The target is a DUF1905 domain-containing protein from Actinomycetota.

Target sequence: MVTKFKGVMIEWRGPSPFYFVPIPEGPSKKIKAMAAQLSYGWGVIPVLGKIGKTDFSTALIPKDGLYYLPIKNAVRFAEKLEVGSEVSVSISVGS

Starting nanobody binder, numbered sequentially along the chain: QVQLVESGGGLVQPGGSLRLSCAASGFTIDDYVMAWFRQAPGKEREGVSWLFSILNTTTYVDSVKDRFTISRHNANNTVYLQMNMLKPEDTAIYYCAAISNDNIGRRLGDFDYWGQGTQVTVSS

Predicted complex (target, then binder):
């Protein structure tokens, strides 16, 4: 299943900075419903993503009823993403 | 050199509790996704619980939800798995695993570092 959305890239200031895009409530609910059907009983949802021209793979982080999409440094640098910028994202769940 | 060392396994009666420990060295657990996996005799290894230091969130396989709790203690760089209401089907070798936050892949079992495992046996 492919889901498209826009979100604002944010930074987590742990011991090392980490970057991610919160997935809006609508798409998050769709992903949760699909994950229940796909044997992801581990609660971790692997995804393939695309931003601009860059394909990447990662896993969604669940928090407070939403999913959060990690943005690895290679993606951030390739697409020149900045914290606070709106990002258009396509993700594929189920492979 | 990265090392993960599990301890705390043993023999316990059904309904009992154990706390597993995973002492990490060579990296800071806050930069990693830490996880517990288990492998019962004759079965494939399965994920049990994940601790995402990012956003301080945890997840569990459905069969252990509300019975097991993953936690961390940053001062000693250690992750724990508190296992309550143990059942015979929880009998397995339990493994600690780690993958850096930057290396999270699309495959659930694709972790970079693994401990040697600790045996948990639930039997009357």
């Amino acid at each position: 299943m492919v889901t498209k959305f826009k979100g604002v890239m944010i930074e987590w200031r742990g011991p090392s900075p980490f970057y991610f895009v919160p997935i809006p409530e609508g798409p998050s609910k769709k992903i949760k419903a699909m994950a229940a059907q796909l044997s992801y009983g581990w609660g971790v949802i692997p995804v393939l993503g695309k931003i601009g021209k860059t394909d990447f793979s990662t896993a969604l982080i669940p928090k407070d009823g939403l999913y959060y999409l990690p943005i690895k440094n290679a993606v951030r640098f390739a697409e020149k993403l900045e914290v606070g910028s709106e990002v258009s994202v396509s993700i594929s769940v189920g492979s | 050199q990265v090392q993960l060392v599990e301890s705390g396994g043993g023999l316990v009666q059904p309904g009992g509790s154990l706390r597993l420990s995973c002492a990490a060295s060579g990296f800071t657990i806050d930069d990693y996704v830490m996880a517990w996996f288990r492998q019962a005799p004759g079965k494939e290894r399965e994920g049990v619980s994940w601790l995402f230091s990012i956003l301080n969130t945890t997840t569990y396989v459905d069969s252990v939800k509300d019975r097991f709790t993953i936690s961390r203690h940053n001062a000693n760089n250690t992750v724990y798995l508190q296992m309550n209401m143990l059942k015979p089907e929880d009998t397995a070798i339990y493994y600690c695993a780690a993958i850096s936050n930057d290396n999270i892949g699309r495959r659930l079992g694709d972790f970079d570092y693994w401990g040697q495992g600790t045996q948990v046996t639930v039997s009357s």

All structures and binding outcomes here are computed, not measured.

Does swapping the binder's R to H at position 106 help or harm predicted binding? Neither, really. This CDR3 residue only grazes target P46 as arginine and target S57 as histidine, so little seems to be at stake. The starting design remains the parent sequence, on which the next round builds.

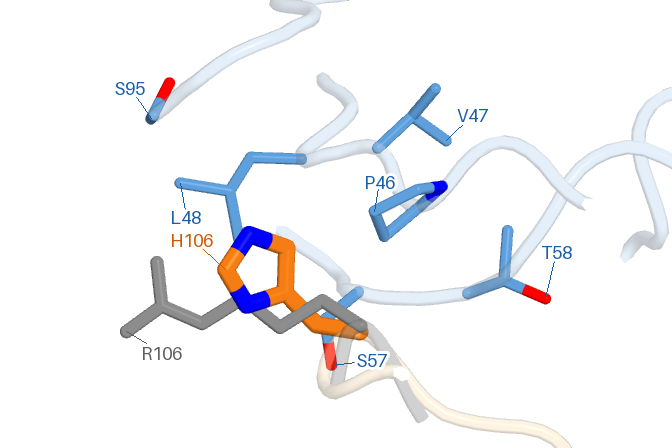
R to H at binder position 106 near target P46 and S57, with the old side chain gray, the new one orange and target residues blue. The close-ups each come from a single predicted structure, whose polar contacts are dashed; some don't hold up in repeat predictions, and the text doesn't count them.

Is predicted binding worse or better with F to E at position 52 and T to W at position 59? Worse. In CDR2, F52 packs against target V44 and I61, while T59 touches target P62 and hydrogen-bonds to the backbone of target W42. The variant cannot be placed on the target with confidence. A charge on a nonpolar patch and a bulky ring replacing a small polar group are both plausible causes. Neither is kept.

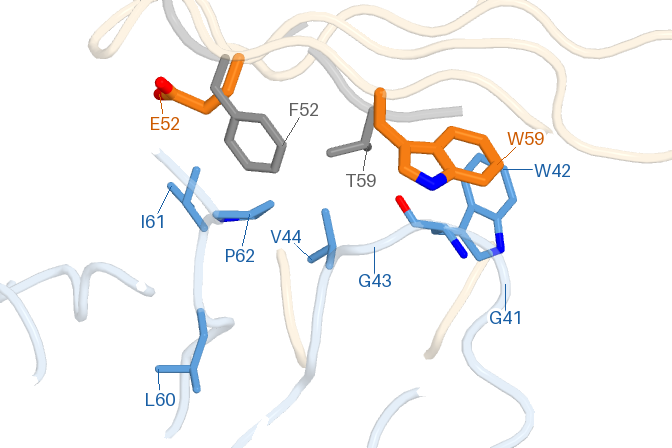
F to E at position 52 and T to W at position 59, with target W42, V44, I61 and P62.

True or false: I to P at position 104 and G to P at position 109 would cost some predicted binding? True, and both are dropped. P104 keeps isoleucine's contact with target A59 and adds target T58, while position 109 loses its faint touch on target W42. These small changes hardly explain the loss, though prolines may restrict the shape of CDR3.

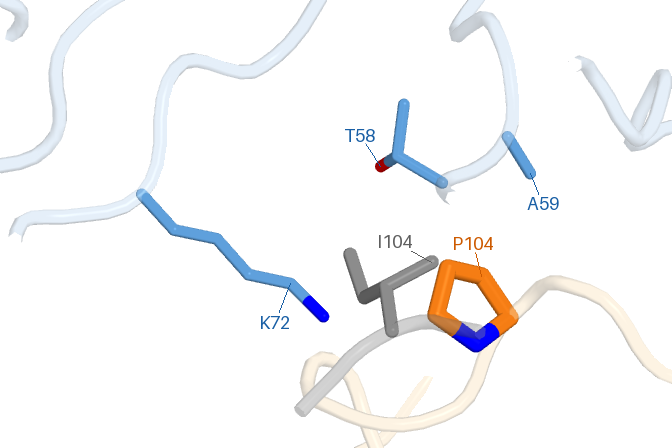
I to P at position 104, with target T58, A59 and K72.

Does I to M at position 54 make a better or a worse binder in the model? A better one. Isoleucine lies against target W12, F18, F20 and I61, a largely aromatic patch on the strands. Methionine keeps all but W12, and binder W50 gains a hydrogen bond to the backbone of target W42. A flexible, unbranched side chain may settle more easily here. M54 enters the parent sequence.

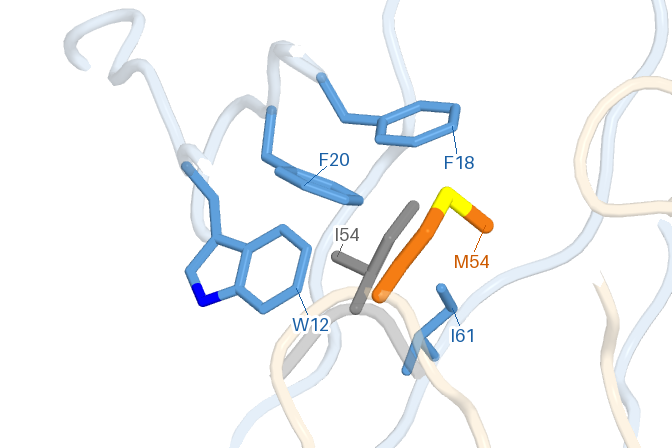
I to M at position 54, with target W12, F18, F20 and I61.

With M54 in place, is R to H at position 106 expected to strengthen, weaken or preserve binding? Strengthen it. Arginine has no steady contact in this parent, whereas histidine packs against target P46, L48 and S57 and hydrogen-bonds to S57. Binder D31 also gains hydrogen bonds to target S16, although binder F37 and W50 lose interactions with target W42. The effect of this swap apparently depends on its background. H106 is carried forward.

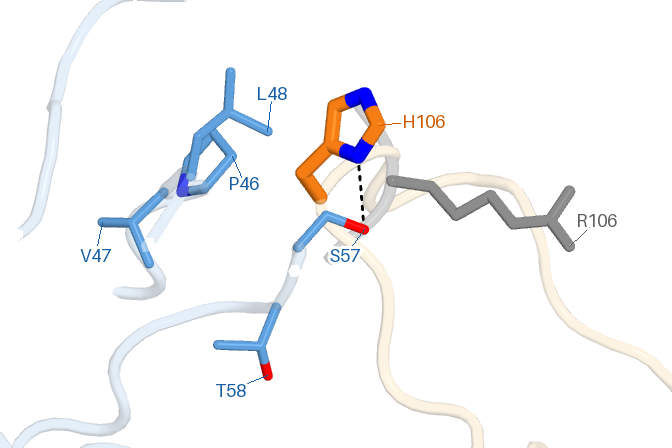
R to H at position 106, with target P46, L48 and S57.

Does D to E at position 30 help or harm predicted binding? It harms it. Either acid rests on target P15, but with glutamate, neighboring binder D31 loses its hydrogen bonds to target S16. The longer side chain may shift CDR1 against this target loop. D30 stays.

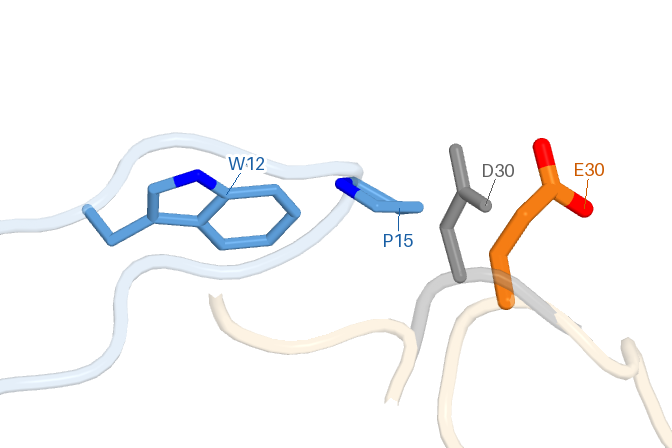
D to E at position 30, with target W12 and P15.

Is modelled binding worse or better with I to T at position 104 and H to Q at position 106? Worse. Threonine retains a backbone hydrogen bond to target K72 but gives up packing on target A59. Glutamine merely brushes target S57 and K72, losing histidine's packing and hydrogen bond. Binder D102 also lets go of target F18, K72 and N73. Either swap could be loosening CDR3, and neither is kept.

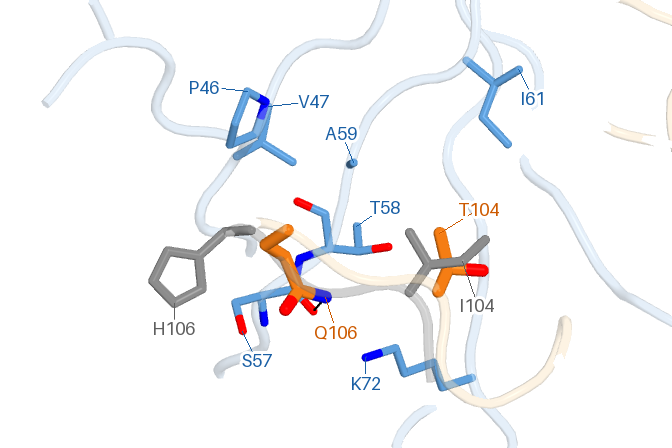
I to T at position 104 and H to Q at position 106, with target P46, S57, A59 and K72.

True or false: N to S at both positions 101 and 103 is predicted to cost binding? True. S101 still meets target F18, but position 103 loses its light touch on target K72, and binder D102 between them loses packing on target F18 and N73. The asparagines may help hold this stretch of CDR3 in shape, and both stay.

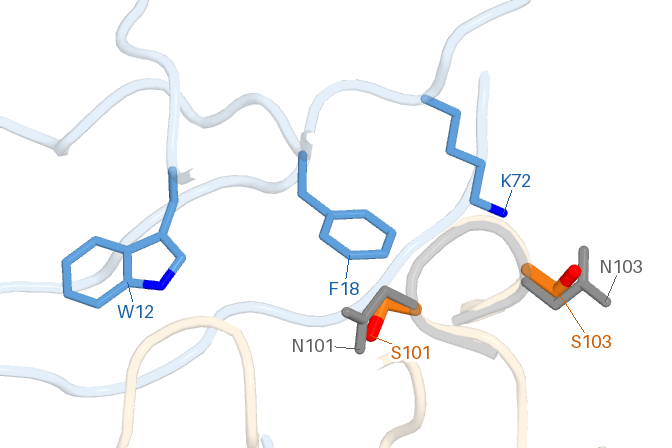
N to S at positions 101 and 103, with target W12, F18 and K72.

Do D to M at position 102 and I to V at position 104 give a better or a worse predicted binder? A worse one. Aspartate contacts target F18, K72 and N73 and hydrogen-bonds to the N73 backbone, while methionine keeps only F18. Valine, shorter than isoleucine, loses the packing on target A59 and the backbone bond to K72. The pair seems to undo a polar attachment, with the blame undivided. The parent sequence stands.

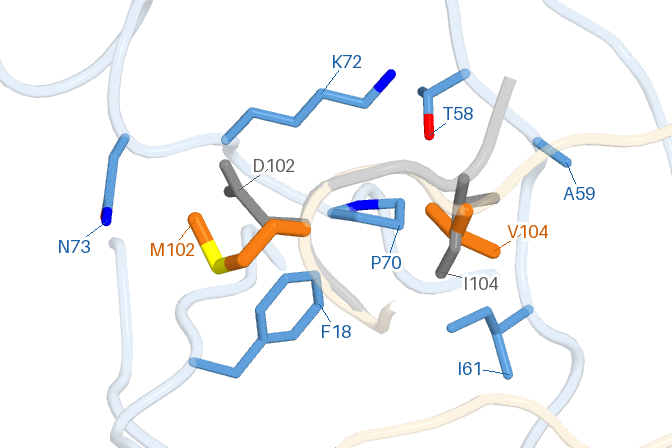
D to M at position 102 and I to V at position 104, with target F18, A59, K72 and N73.

By the model's estimate, do M to F at position 54 and H to R at position 106 strengthen, weaken or preserve binding? They strengthen it. In this parent, methionine packs on target W12 and F20, with a backbone hydrogen bond to W12. Phenylalanine loses that bond but spans target W12, F18, F20 and I61, plausibly because a ring suits aromatic neighbors. Arginine keeps histidine's packing without its hydrogen bond. In CDR1, T28 gains target P15 and D30 gains target W12. This round cannot apportion the credit, and both swaps enter the parent sequence.

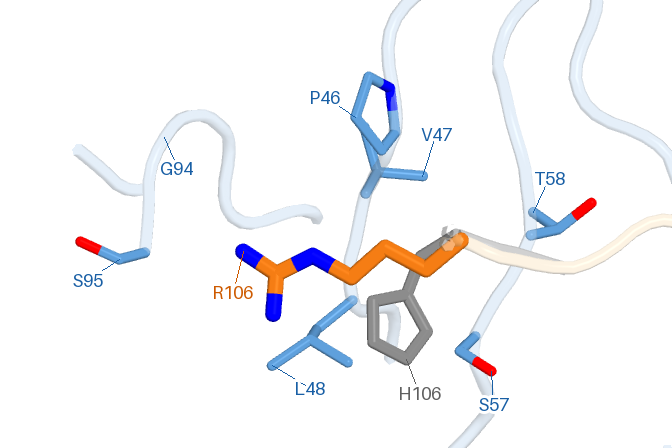
H to R at position 106, with target P46, L48 and S57.

Does L to F at position 55 help or harm predicted binding? It harms it greatly. This CDR2 leucine sits against target F20, I61, K63 and Y68, and its backbone hydrogen-bonds to K63. Phenylalanine reaches target W12 but loses I61 and that bond, and CDR1 sheds contacts with target W12, P15 and S16. The ring may be too bulky to seat in leucine's place. L55 stays.

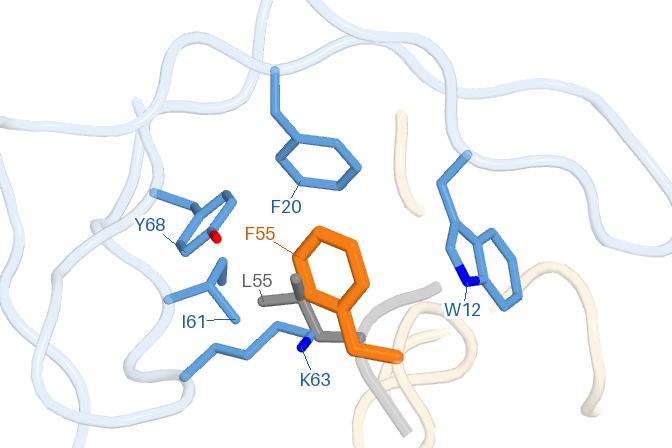
L to F at position 55, with target W12, F20, I61, K63 and Y68.

Is predicted binding worse or better with D to E at position 30 plus L to F at position 55? Far worse. E30 keeps target P15 but loses target W12, and F55 again loses target I61 and the bond to target K63. Each swap has already been unfavorable alone, and combining them brings no rescue. Both are dropped.

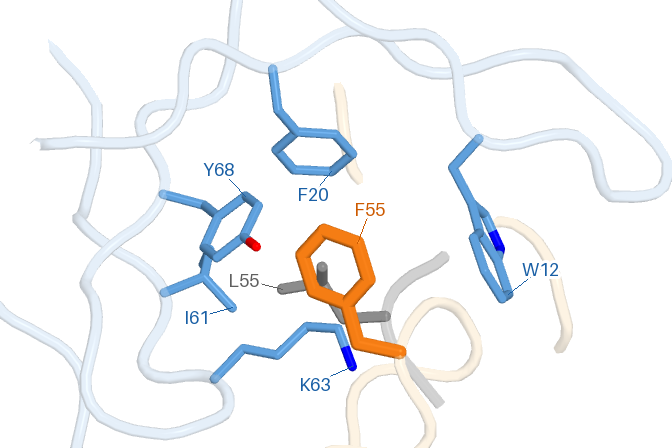
L to F at position 55, with target F20, I61, K63 and Y68.

True or false: F to W at position 54 would cost modelled binding? True, and heavily. Tryptophan packs on target W12, F18 and F20 and gains a backbone hydrogen bond to W12, but leaves target I61. CDR1 again loses contacts. The larger ring system probably exceeds the room available, so F54 stays.

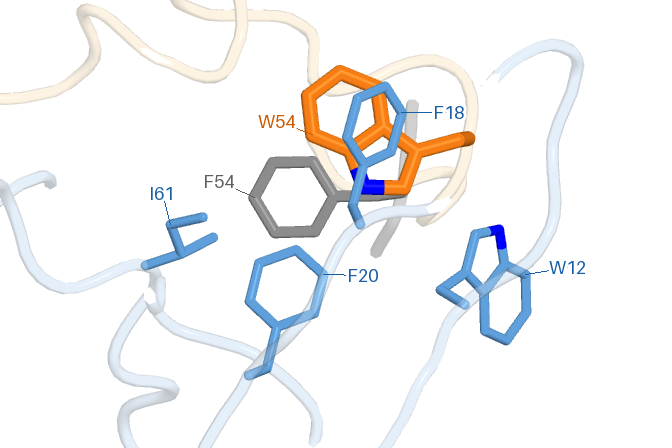
F to W at position 54, with target W12, F18, F20 and I61.

Do F to M at position 54 and L to F at position 55 make a better or a worse predicted binder? A much worse one. M54 reaches the same target residues as F54, but F55 once more lacks target I61 and the bond to target K63. A flexible neighbor apparently does not make room for the ring at 55. Neither swap is kept.

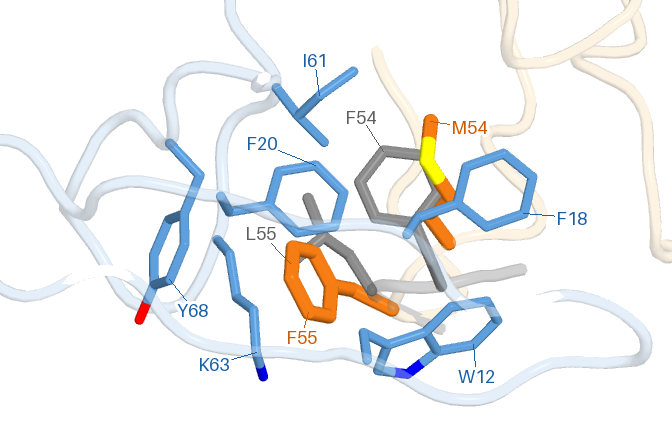
F to M at position 54 and L to F at position 55, with target W12, F18, F20, I61 and K63.

Are D to E at position 30 and L to Y at position 108 expected to strengthen, weaken or preserve binding? Weaken it sharply. E30 loses target W12. In CDR3, leucine rests on target V44, whereas tyrosine lies against target Y40 and W42, and binder D102 and I104 lose their hydrogen bonds to target N73 and K72. Tyrosine may pull the loop aside, but E30 is already suspect. Both are dropped.

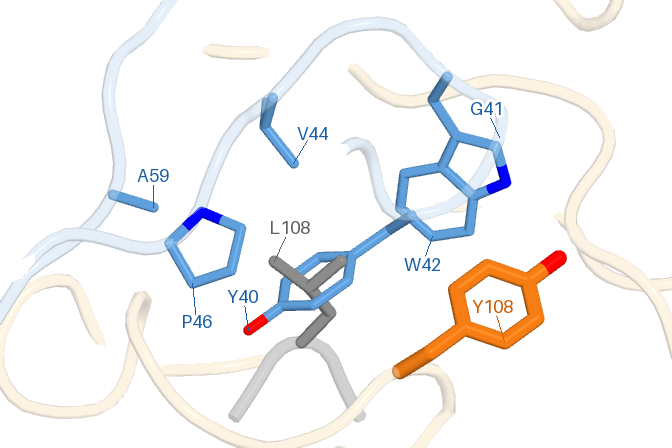
L to Y at position 108, with target Y40, W42 and V44.

Does D to E at position 102 help or harm predicted binding? Neither, really. Glutamate keeps the contacts with target K72 and N73, including the bond to the N73 backbone, and adds a backbone hydrogen bond to K72. Binder R106 meanwhile loses target P46 and L48. Either acid seems to suit this spot beside a lysine. The parent sequence keeps D102.

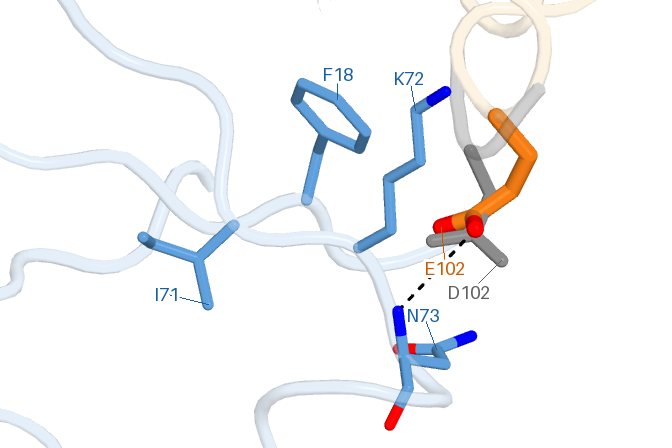
D to E at position 102, with target K72 and N73.

Is modelled binding worse or better with F to M at position 52? Far worse. Phenylalanine bridges target V44 and I61, while methionine reaches only I61. New CDR3 contacts with target P70 and Y40 do not compensate. A broad, rigid ring seems to matter here, beyond simply being nonpolar. F52 stays.

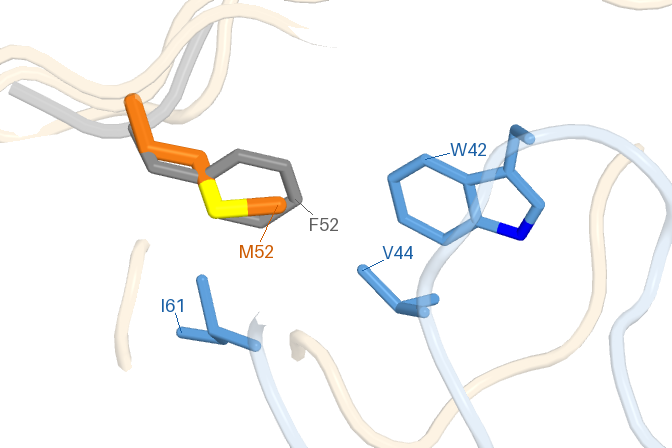
F to M at position 52, with target W42, V44 and I61.

True or false: D to S at position 31 and N to G at position 101 would cost predicted binding? True, by a wide margin. Aspartate packs on target P15 and S16 and hydrogen-bonds to both the side chain and backbone of S16. Serine gives this up for a contact with target F18, which glycine at 101 now scarcely reaches. Lost bonds and a floppier CDR3 could both contribute. Neither swap is kept.

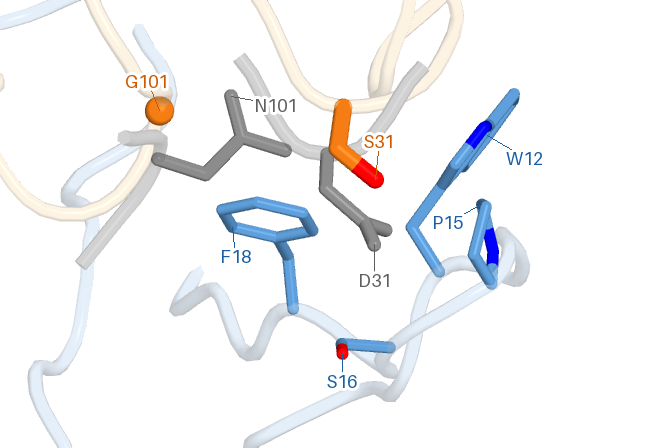
D to S at position 31 and N to G at position 101, with target P15, S16 and F18.

The best design overall is the parent sequence from the tenth round: QVQLVESGGGLVQPGGSLRLSCAASGFTIDDYVMAWFRQAPGKEREGVSWLFSFLNTTTYVDSVKDRFTISRHNANNTVYLQMNMLKPEDTAIYYCAAISNDNIGRRLGDFDYWGQGTQVTVSS

With position 106 back to arginine, it differs from the start only by I to F at position 54. That swap therefore accounts for its far better predicted binding, though the modelled interface is only moderately confident.

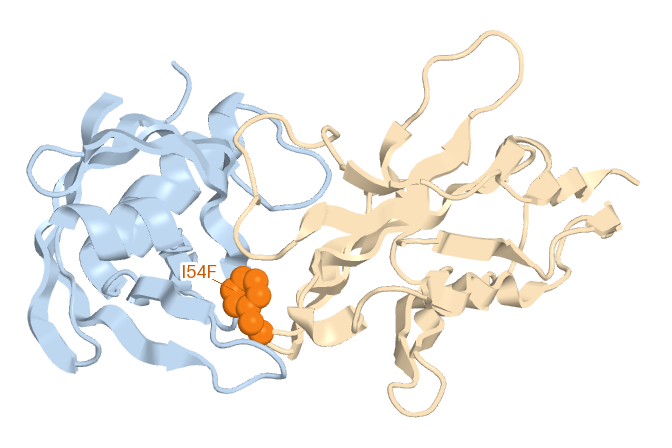
The final complex, with the target pale blue, the binder pale orange and the side chain that differs from the start as orange spheres.

Against this target, the predictions favor a closely fitted nonpolar CDR2: phenylalanine at 54 over target W12, F18, F20 and I61, phenylalanine at 52 across target V44 and I61, and leucine at 55 with its backbone bonded to target K63. Around this core, they favor aspartate at 30 beside target P15 and an acid of either length at 102 beside target K72 and N73. Arginine and histidine are both workable at 106, depending on background. Keeping D31 for its hydrogen bonds to target S16 looks prudent, as does keeping T59, N101, I104 and L108, though these were changed only in pairs of swaps. The predictions weigh against extra bulk (W54 or F55), a lost ring at 52 and a longer acid at 30, and the paired swaps suggest caution with proline or glycine substitutions in CDR3.